The target was a DUF4154 domain-containing protein from Nitrosomonas.

Target sequence: MANADEPVEYKVKAAFIYNFIAFTQWPEETGQTLNVCFHGEDYFENEIDKLQHRSVNNHQLSVIRTDSIDQLQDCQVVFFSKSEREKFPALLDALQDKPVLTLADSPDAAAQGIAINMVLVNEKIVFEINLNRARSSGLNISARLLNLATKVY

Starting binder: MKKKEKKKARRIARKQAEEYFKKAKEAKKRRRKKGDDDDEEEIEDIKAAAYFLLTILYFLFEDDDQ

All structures and outcomes here were computed predictions about the interface, not measurements.

The first mutant changed the binder's threonine 55 to proline and isoleucine 56 to lysine, in its second helix. Threonine had hydrogen-bonded to target Asn19, and isoleucine had rested against target Val12, Ala15 and Phe16. The pair ranked far worse, so the starting design remained the parent sequence. No reliable placement emerged; proline probably distorted the helix, while lysine brought charge into a nonpolar patch.

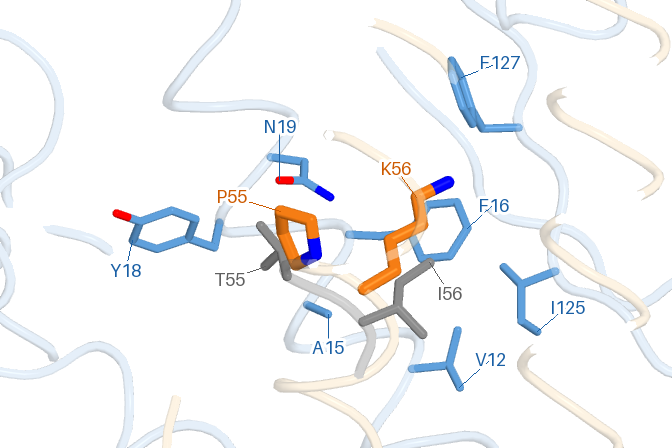
Threonine 55 to proline and isoleucine 56 to lysine, overlaid on the parent's pose near target Val12, Phe16 and Asn19, with old side chains gray, new ones orange and target residues blue. Each close-up shows one of several predicted models, with close polar atoms joined by dashes; only those that persist from model to model count as bonds in the text.

Next came glutamate 5 to valine, in the first helix, and alanine 48 to arginine, in the second. Glutamate had grazed target Pro7 and Val8; alanine had nestled against target Phe23 and Arg144. The calculation strongly disfavored this mutant. The new arginine lay against Arg144, suggesting charge repulsion and crowding.

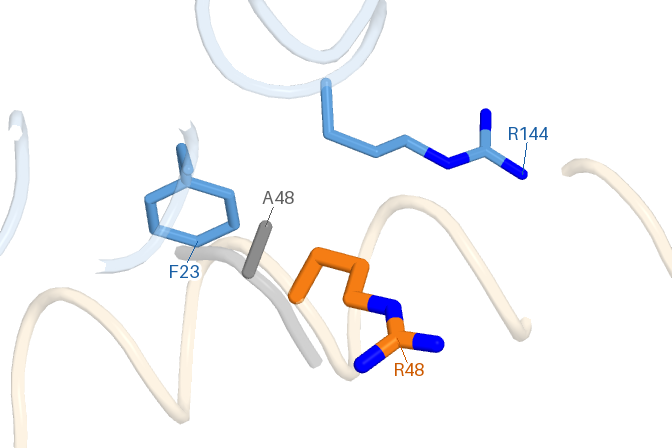
Alanine 48 to arginine, with target Phe23 and Arg144.

Glutamate 44 to lysine was paired with tyrosine 58 to glutamate. Position 44 had leaned on target Arg144, and the tyrosine had only brushed target Arg54. This mutant came out ahead in the prediction and became the parent sequence. Lysine kept the Arg144 contact, while binder Glu58 formed a salt bridge with Arg54, a plausible source of the gain, though neither replacement was tested alone.

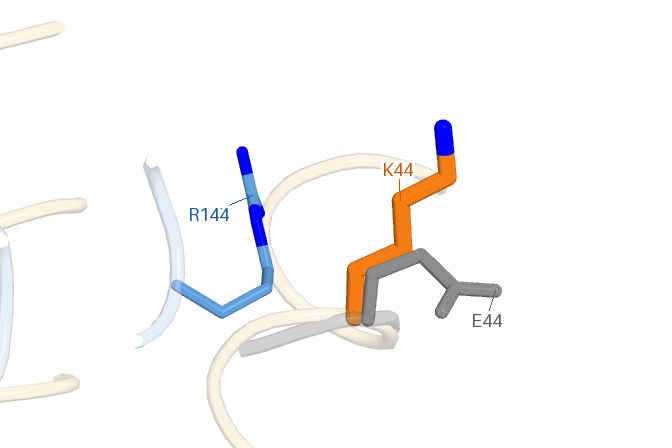
Glutamate 44 to lysine, beside target Arg144.

In the first helix, alanine 9 to glutamine accompanied glutamate 19 to glutamine. Alanine had skimmed target Val8, and glutamate had lain against target Lys124 and Val126. The result scored below the parent sequence. Binder Gln19 hydrogen-bonded to the target's Ile125 backbone, but it left Val126 and binder Gln16 lost its packing against Ile125, perhaps a poor exchange.

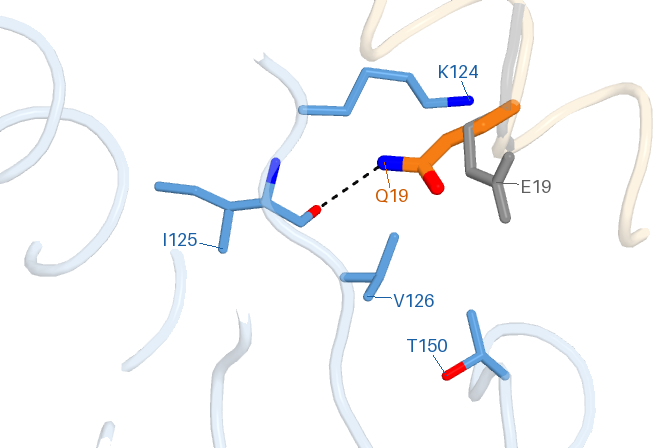
Glutamate 19 to glutamine, with target Lys124, Ile125 and Val126.

Another mutant combined glutamate 5 to aspartate, at the interface's edge, with phenylalanine 59 to leucine. The ring had contacted target Ala14, Ala15, Lys50, Leu51 and Arg54. The combination was predicted to be strongly deleterious. Leucine reached target Tyr18 but gave up Ala14, Leu51 and Arg54, apparently too small to fill the site.

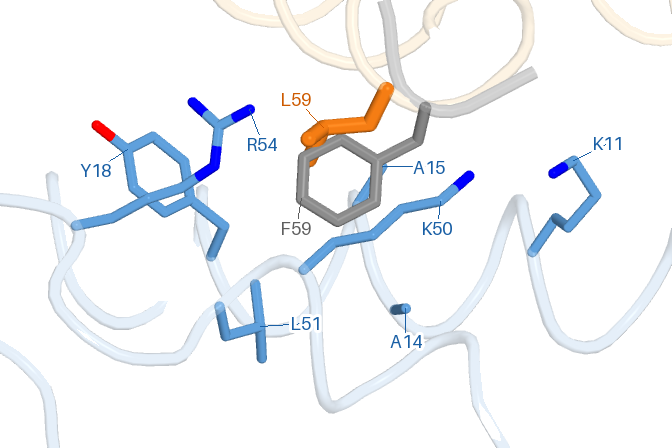
Phenylalanine 59 to leucine, among target Ala14, Tyr18, Lys50 and Leu51.

Glutamate 41 to lysine was tried with alanine 48 to proline. Both original residues had touched target Arg144, the glutamate through a salt bridge and a backbone hydrogen bond. The mutant came out far behind. Proline kept alanine's contacts but may have strained the helix, while lysine held no steady contact, possibly repelled by the arginine.

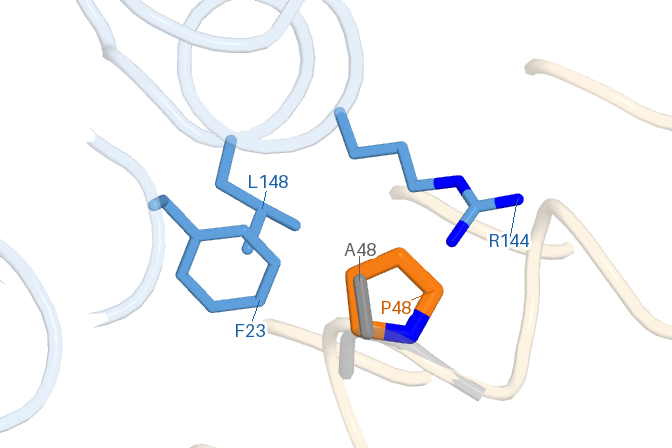
Alanine 48 to proline, near target Phe23, Arg144 and Leu148.

Then came glutamate 5 to leucine, phenylalanine 52 to glutamine and leucine 60 to alanine. Phenylalanine had occupied a hydrophobic patch including target Phe16, Phe20, Phe23 and Phe127, and leucine 60 had met target Lys11 and Val12. This mutant ranked far worse. It could not be placed with confidence, probably because so much nonpolar surface had gone.

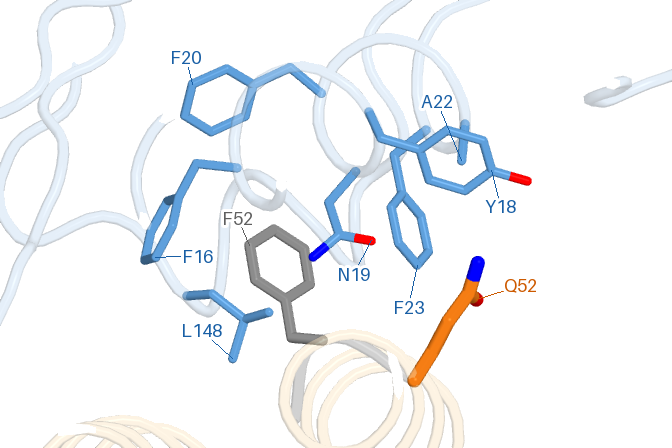
Phenylalanine 52 to glutamine, overlaid on the parent's pose near target Phe16, Phe20 and Phe23.

Glutamate 19 to phenylalanine and phenylalanine 52 to isoleucine altered, respectively, the contact with target Lys124 and Val126 and that same hydrophobic patch. The calculation favored the pair, and both were carried forward. Binder Phe19 extended to target Thr150, while the smaller Ile52 retained target Phe16, Asn19 and Phe23. Broader packing at 19 may have helped while 52 stayed nonpolar, but their effects were not separated.

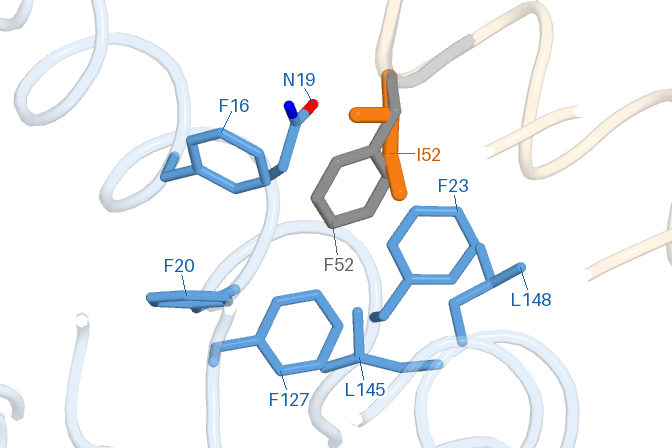
Phenylalanine 52 to isoleucine, with target Phe16, Asn19 and Phe23.

Glutamate 5 to leucine returned alongside glutamate 58 to aspartate. The former position had grazed target Pro7 and Val8, and the latter had paired with target Arg54. The effect was predicted to be neutral. Leucine stayed peripheral and aspartate kept the salt bridge, suggesting that charge mattered more than length at 58. As with every tie, the parent sequence was retained.

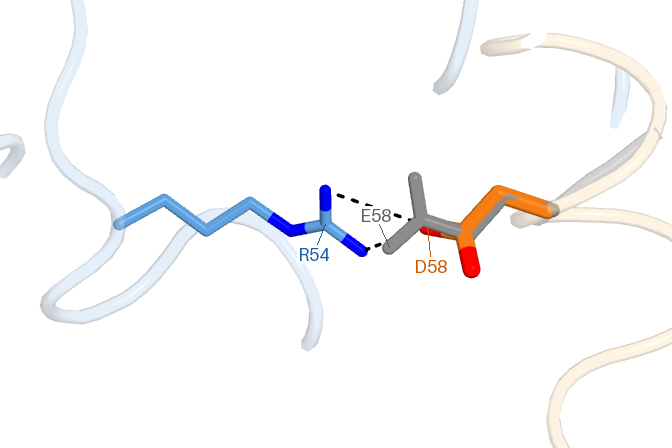
Glutamate 58 to aspartate, beside target Arg54.

Lysine 23 to methionine came with glutamate 41 to asparagine. Lysine had touched target Leu148 and hydrogen-bonded to the target's Ala149 backbone; glutamate had engaged target Arg144. The ranking hardly moved. Methionine still met Leu148 and asparagine preserved the backbone hydrogen bond to Arg144, so the lost side-chain bonds seemed dispensable.

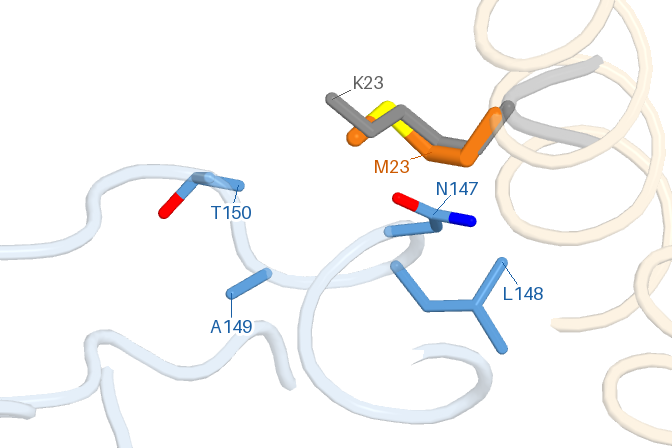
Lysine 23 to methionine, near target Leu148 and Ala149.

The next replacements were lysine 4 to asparagine, where there had been no stable contact, and arginine 11 to isoleucine, where there had been a salt bridge to target Glu123. The mutant scored about level with its parent. Isoleucine scarcely reached Glu123, but binder Lys15 also paired with that residue and may have sufficed.

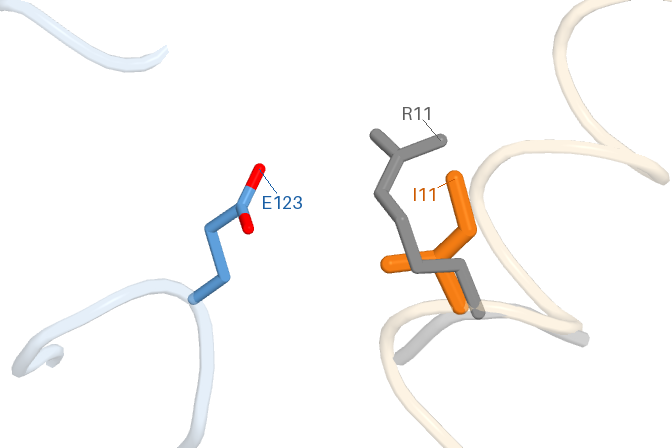
Arginine 11 to isoleucine, beside target Glu123.

Glutamate 41 to lysine was then combined with leucine 60 to glutamine. Glutamate had paired with target Arg144, and leucine had covered target Lys11 and Val12. This mutant ranked worse. Lysine again disengaged, glutamine kept only Val12, and binder Ile52 lost target Phe23. Either the reversed charge or the added polarity could have been responsible.

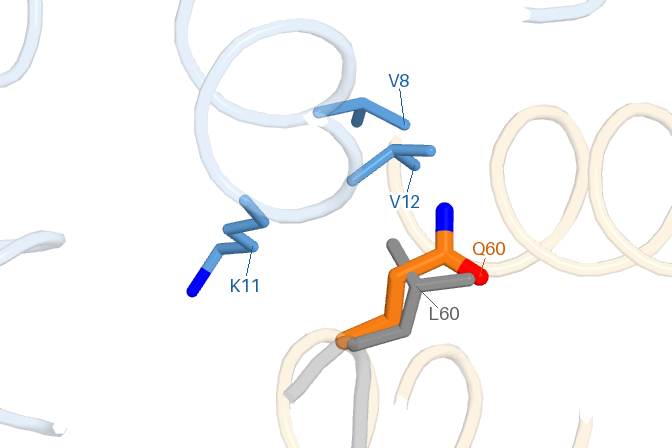
Leucine 60 to glutamine, with target Val8, Lys11 and Val12.

Lysine 15 to arginine joined phenylalanine 19 to leucine. Lysine had formed a salt bridge with target Glu123, and the ring had spanned target Lys124, Val126 and Thr150. The calculation showed no clear preference. Arginine kept the bridge and added a hydrogen bond to the target's Asn122 backbone, while leucine touched only Lys124, so gains and losses may have cancelled.

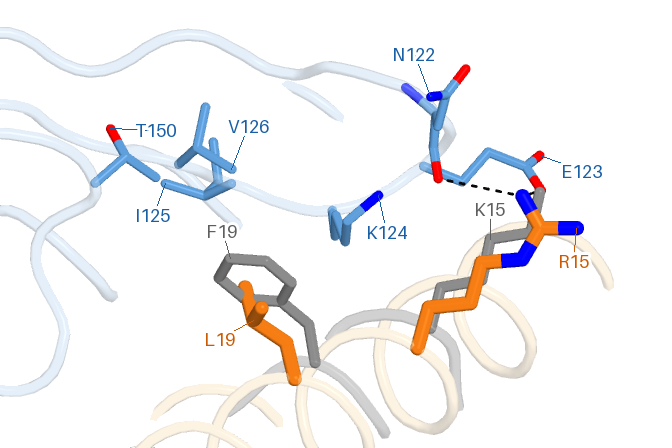
Lysine 15 to arginine and phenylalanine 19 to leucine, along target Asn122 through Val126.

Glutamate 5 to leucine was next paired with alanine 24 to glycine. The original contacts were light, glutamate's with target Pro7 and Val8 and alanine's with target Leu148. The mutant came out behind. Contacts explained little, although binder Tyr51 lost target Ala22. Since leucine 5 had been tolerated earlier, glycine loosening the first helix seemed the likelier cause.

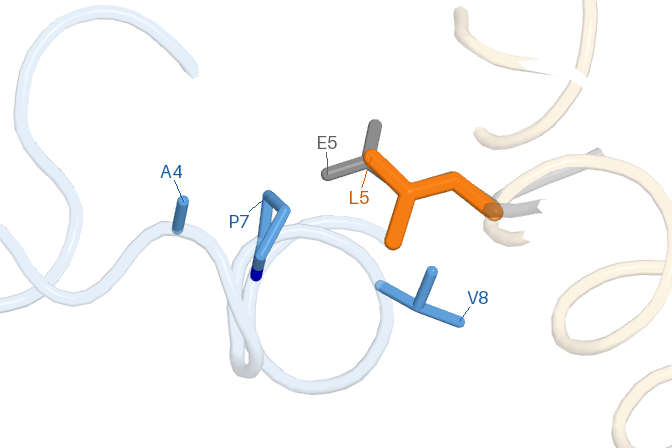
Glutamate 5 to leucine, near target Ala4, Pro7 and Val8.

Near the binder's amino terminus came lysine 4 to phenylalanine and lysine 8 to arginine. Only the latter lysine had a steady partner, target Asp5. These replacements were predicted to be neutral. Phenylalanine met target Ala4, and arginine bridged target Asp5 and Glu123, but such peripheral additions apparently counted for little.

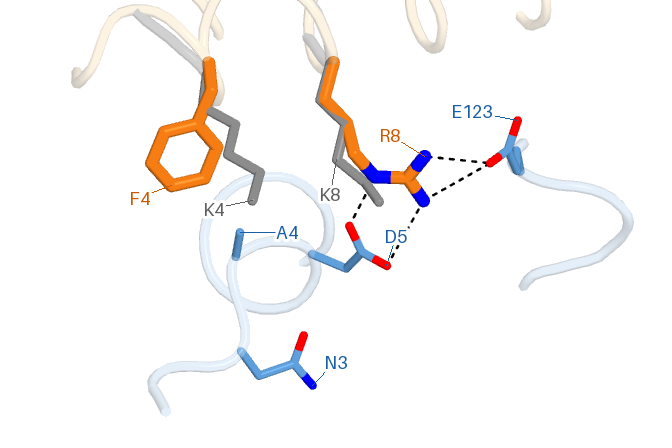
Lysine 4 to phenylalanine and lysine 8 to arginine, with target Ala4, Asp5 and Glu123.

Another mutant carried alanine 48 to glutamate, tyrosine 51 to phenylalanine and leucine 60 to alanine. On the target, alanine had touched Phe23 and Arg144; tyrosine, Tyr18, Ala22 and Phe23; and leucine, Lys11 and Val12. It scored far below the parent sequence. Binder Ala60 hardly reached the target, and hydrogen bonds to target Arg144 and Asn147 disappeared. Crowding at 48 and lost packing at 60 were both plausible causes.

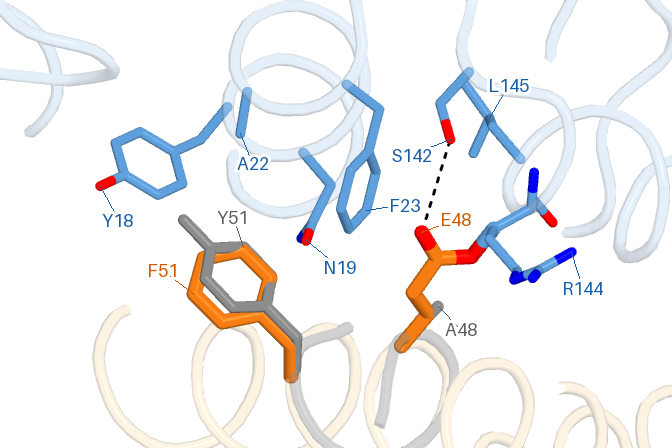
Alanine 48 to glutamate and tyrosine 51 to phenylalanine, near target Tyr18, Phe23 and Arg144.

Aspartate 45 to lysine accompanied phenylalanine 59 to tyrosine. Aspartate had made a salt bridge to target Arg144 and a hydrogen bond to target Asn147, while the ring had sat among target Ala14, Leu51 and their neighbors. The calculation heavily disfavored the pair. Lysine lost both bonds, and tyrosine lost target Leu51 and Arg54, suggesting a mismatched charge and a poorly accommodated hydroxyl.

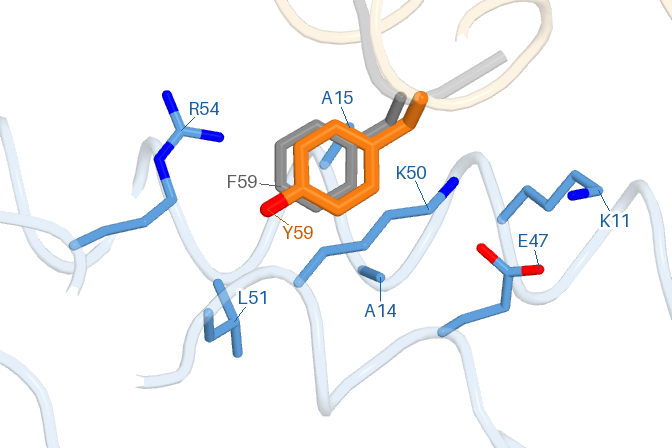
Phenylalanine 59 to tyrosine, among target Ala14, Lys50, Leu51 and Arg54.

Aspartate 45 to tyrosine, phenylalanine 59 to glutamine and leucine 60 to tryptophan revisited those sites, plus the contact with target Lys11 and Val12. The mutant fell far behind in the prediction. No dependable complex emerged, perhaps reflecting the lost salt bridge, the missing ring at 59 and the added bulk at 60.

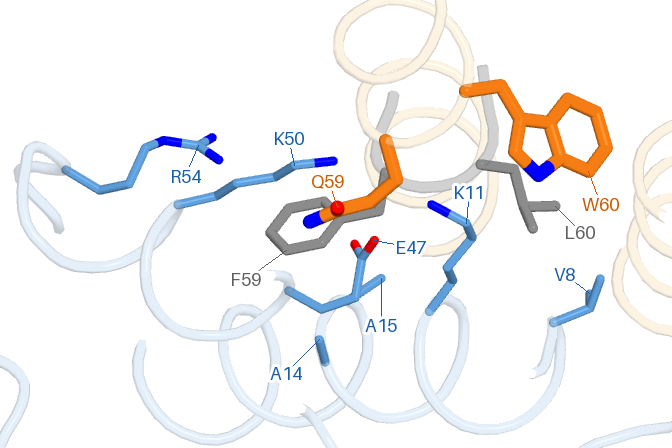
Phenylalanine 59 to glutamine and leucine 60 to tryptophan, overlaid on the parent's pose near target Lys11, Ala14 and Lys50.

Tyrosine 20 to phenylalanine came with arginine 31 to tyrosine and glutamate 40 to lysine. Tyrosine 20 had touched target Phe16, Phe127 and Leu148 and hydrogen-bonded to the target's Ile125 backbone. Arginine had sat near target Arg144, and glutamate had lacked a steady partner. This mutant ranked better and was kept. Binder Phe20 retained Phe16 and Leu148, binder Lys40 stayed unengaged, and binder Tyr31 hydrogen-bonded to target Arg144 and Asn147. Exchanging repulsion for hydrogen bonds may have helped, although no replacement was isolated.

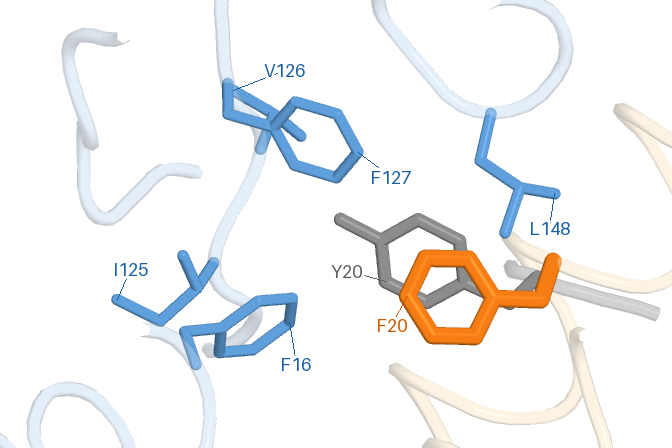
Tyrosine 20 to phenylalanine, with target Phe16, Ile125, Phe127 and Leu148.

That mutant was the best overall, scoring far above the start with a confidently predicted interface. It had acquired Phe19, Phe20, Tyr31, Lys40, Lys44, Ile52 and Glu58.

Final binder: MKKKEKKKARRIARKQAEFFFKKAKEAKKRYRKKGDDDDKEEIKDIKAAAYILLTILEFLFEDDDQ

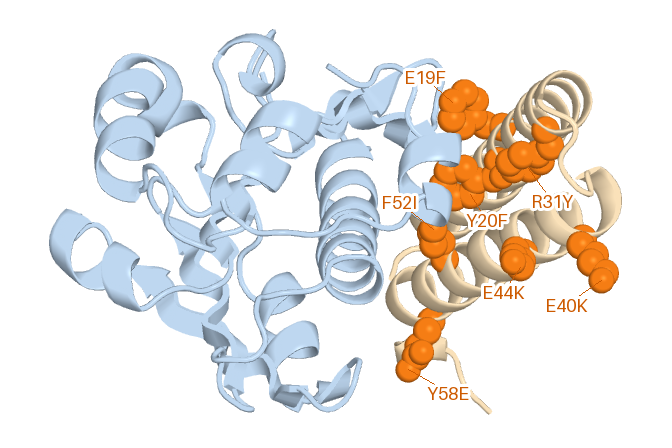
The final complex, with the target pale blue, the binder pale orange and side chains that differ from the start as orange spheres.

Taken together, the predictions favored a largely nonpolar face on the binder's second helix: a small alanine at 48, isoleucine or phenylalanine at 52 against target Phe23, isoleucine at 56 and leucine at 60 over target Val12, and phenylalanine at 59 reaching target Leu51. On the first helix, they favored hydrophobic side chains at 19 and 20, beside target Lys124 and Phe16 respectively.

Around that core, they preferred partners for the target's arginines: aspartate at 45 and a neutral hydrogen-bonding residue at 31 for Arg144, and either acidic residue at 58 for Arg54. Binder positions 4, 8 and 11 appeared tolerant. Although replacements always came in groups, the disfavored mutants suggested avoiding proline or glycine within the helices, polar residues in the core, larger side chains at 48, and positive charge at 41, 45 or 48, close to the target's Arg144.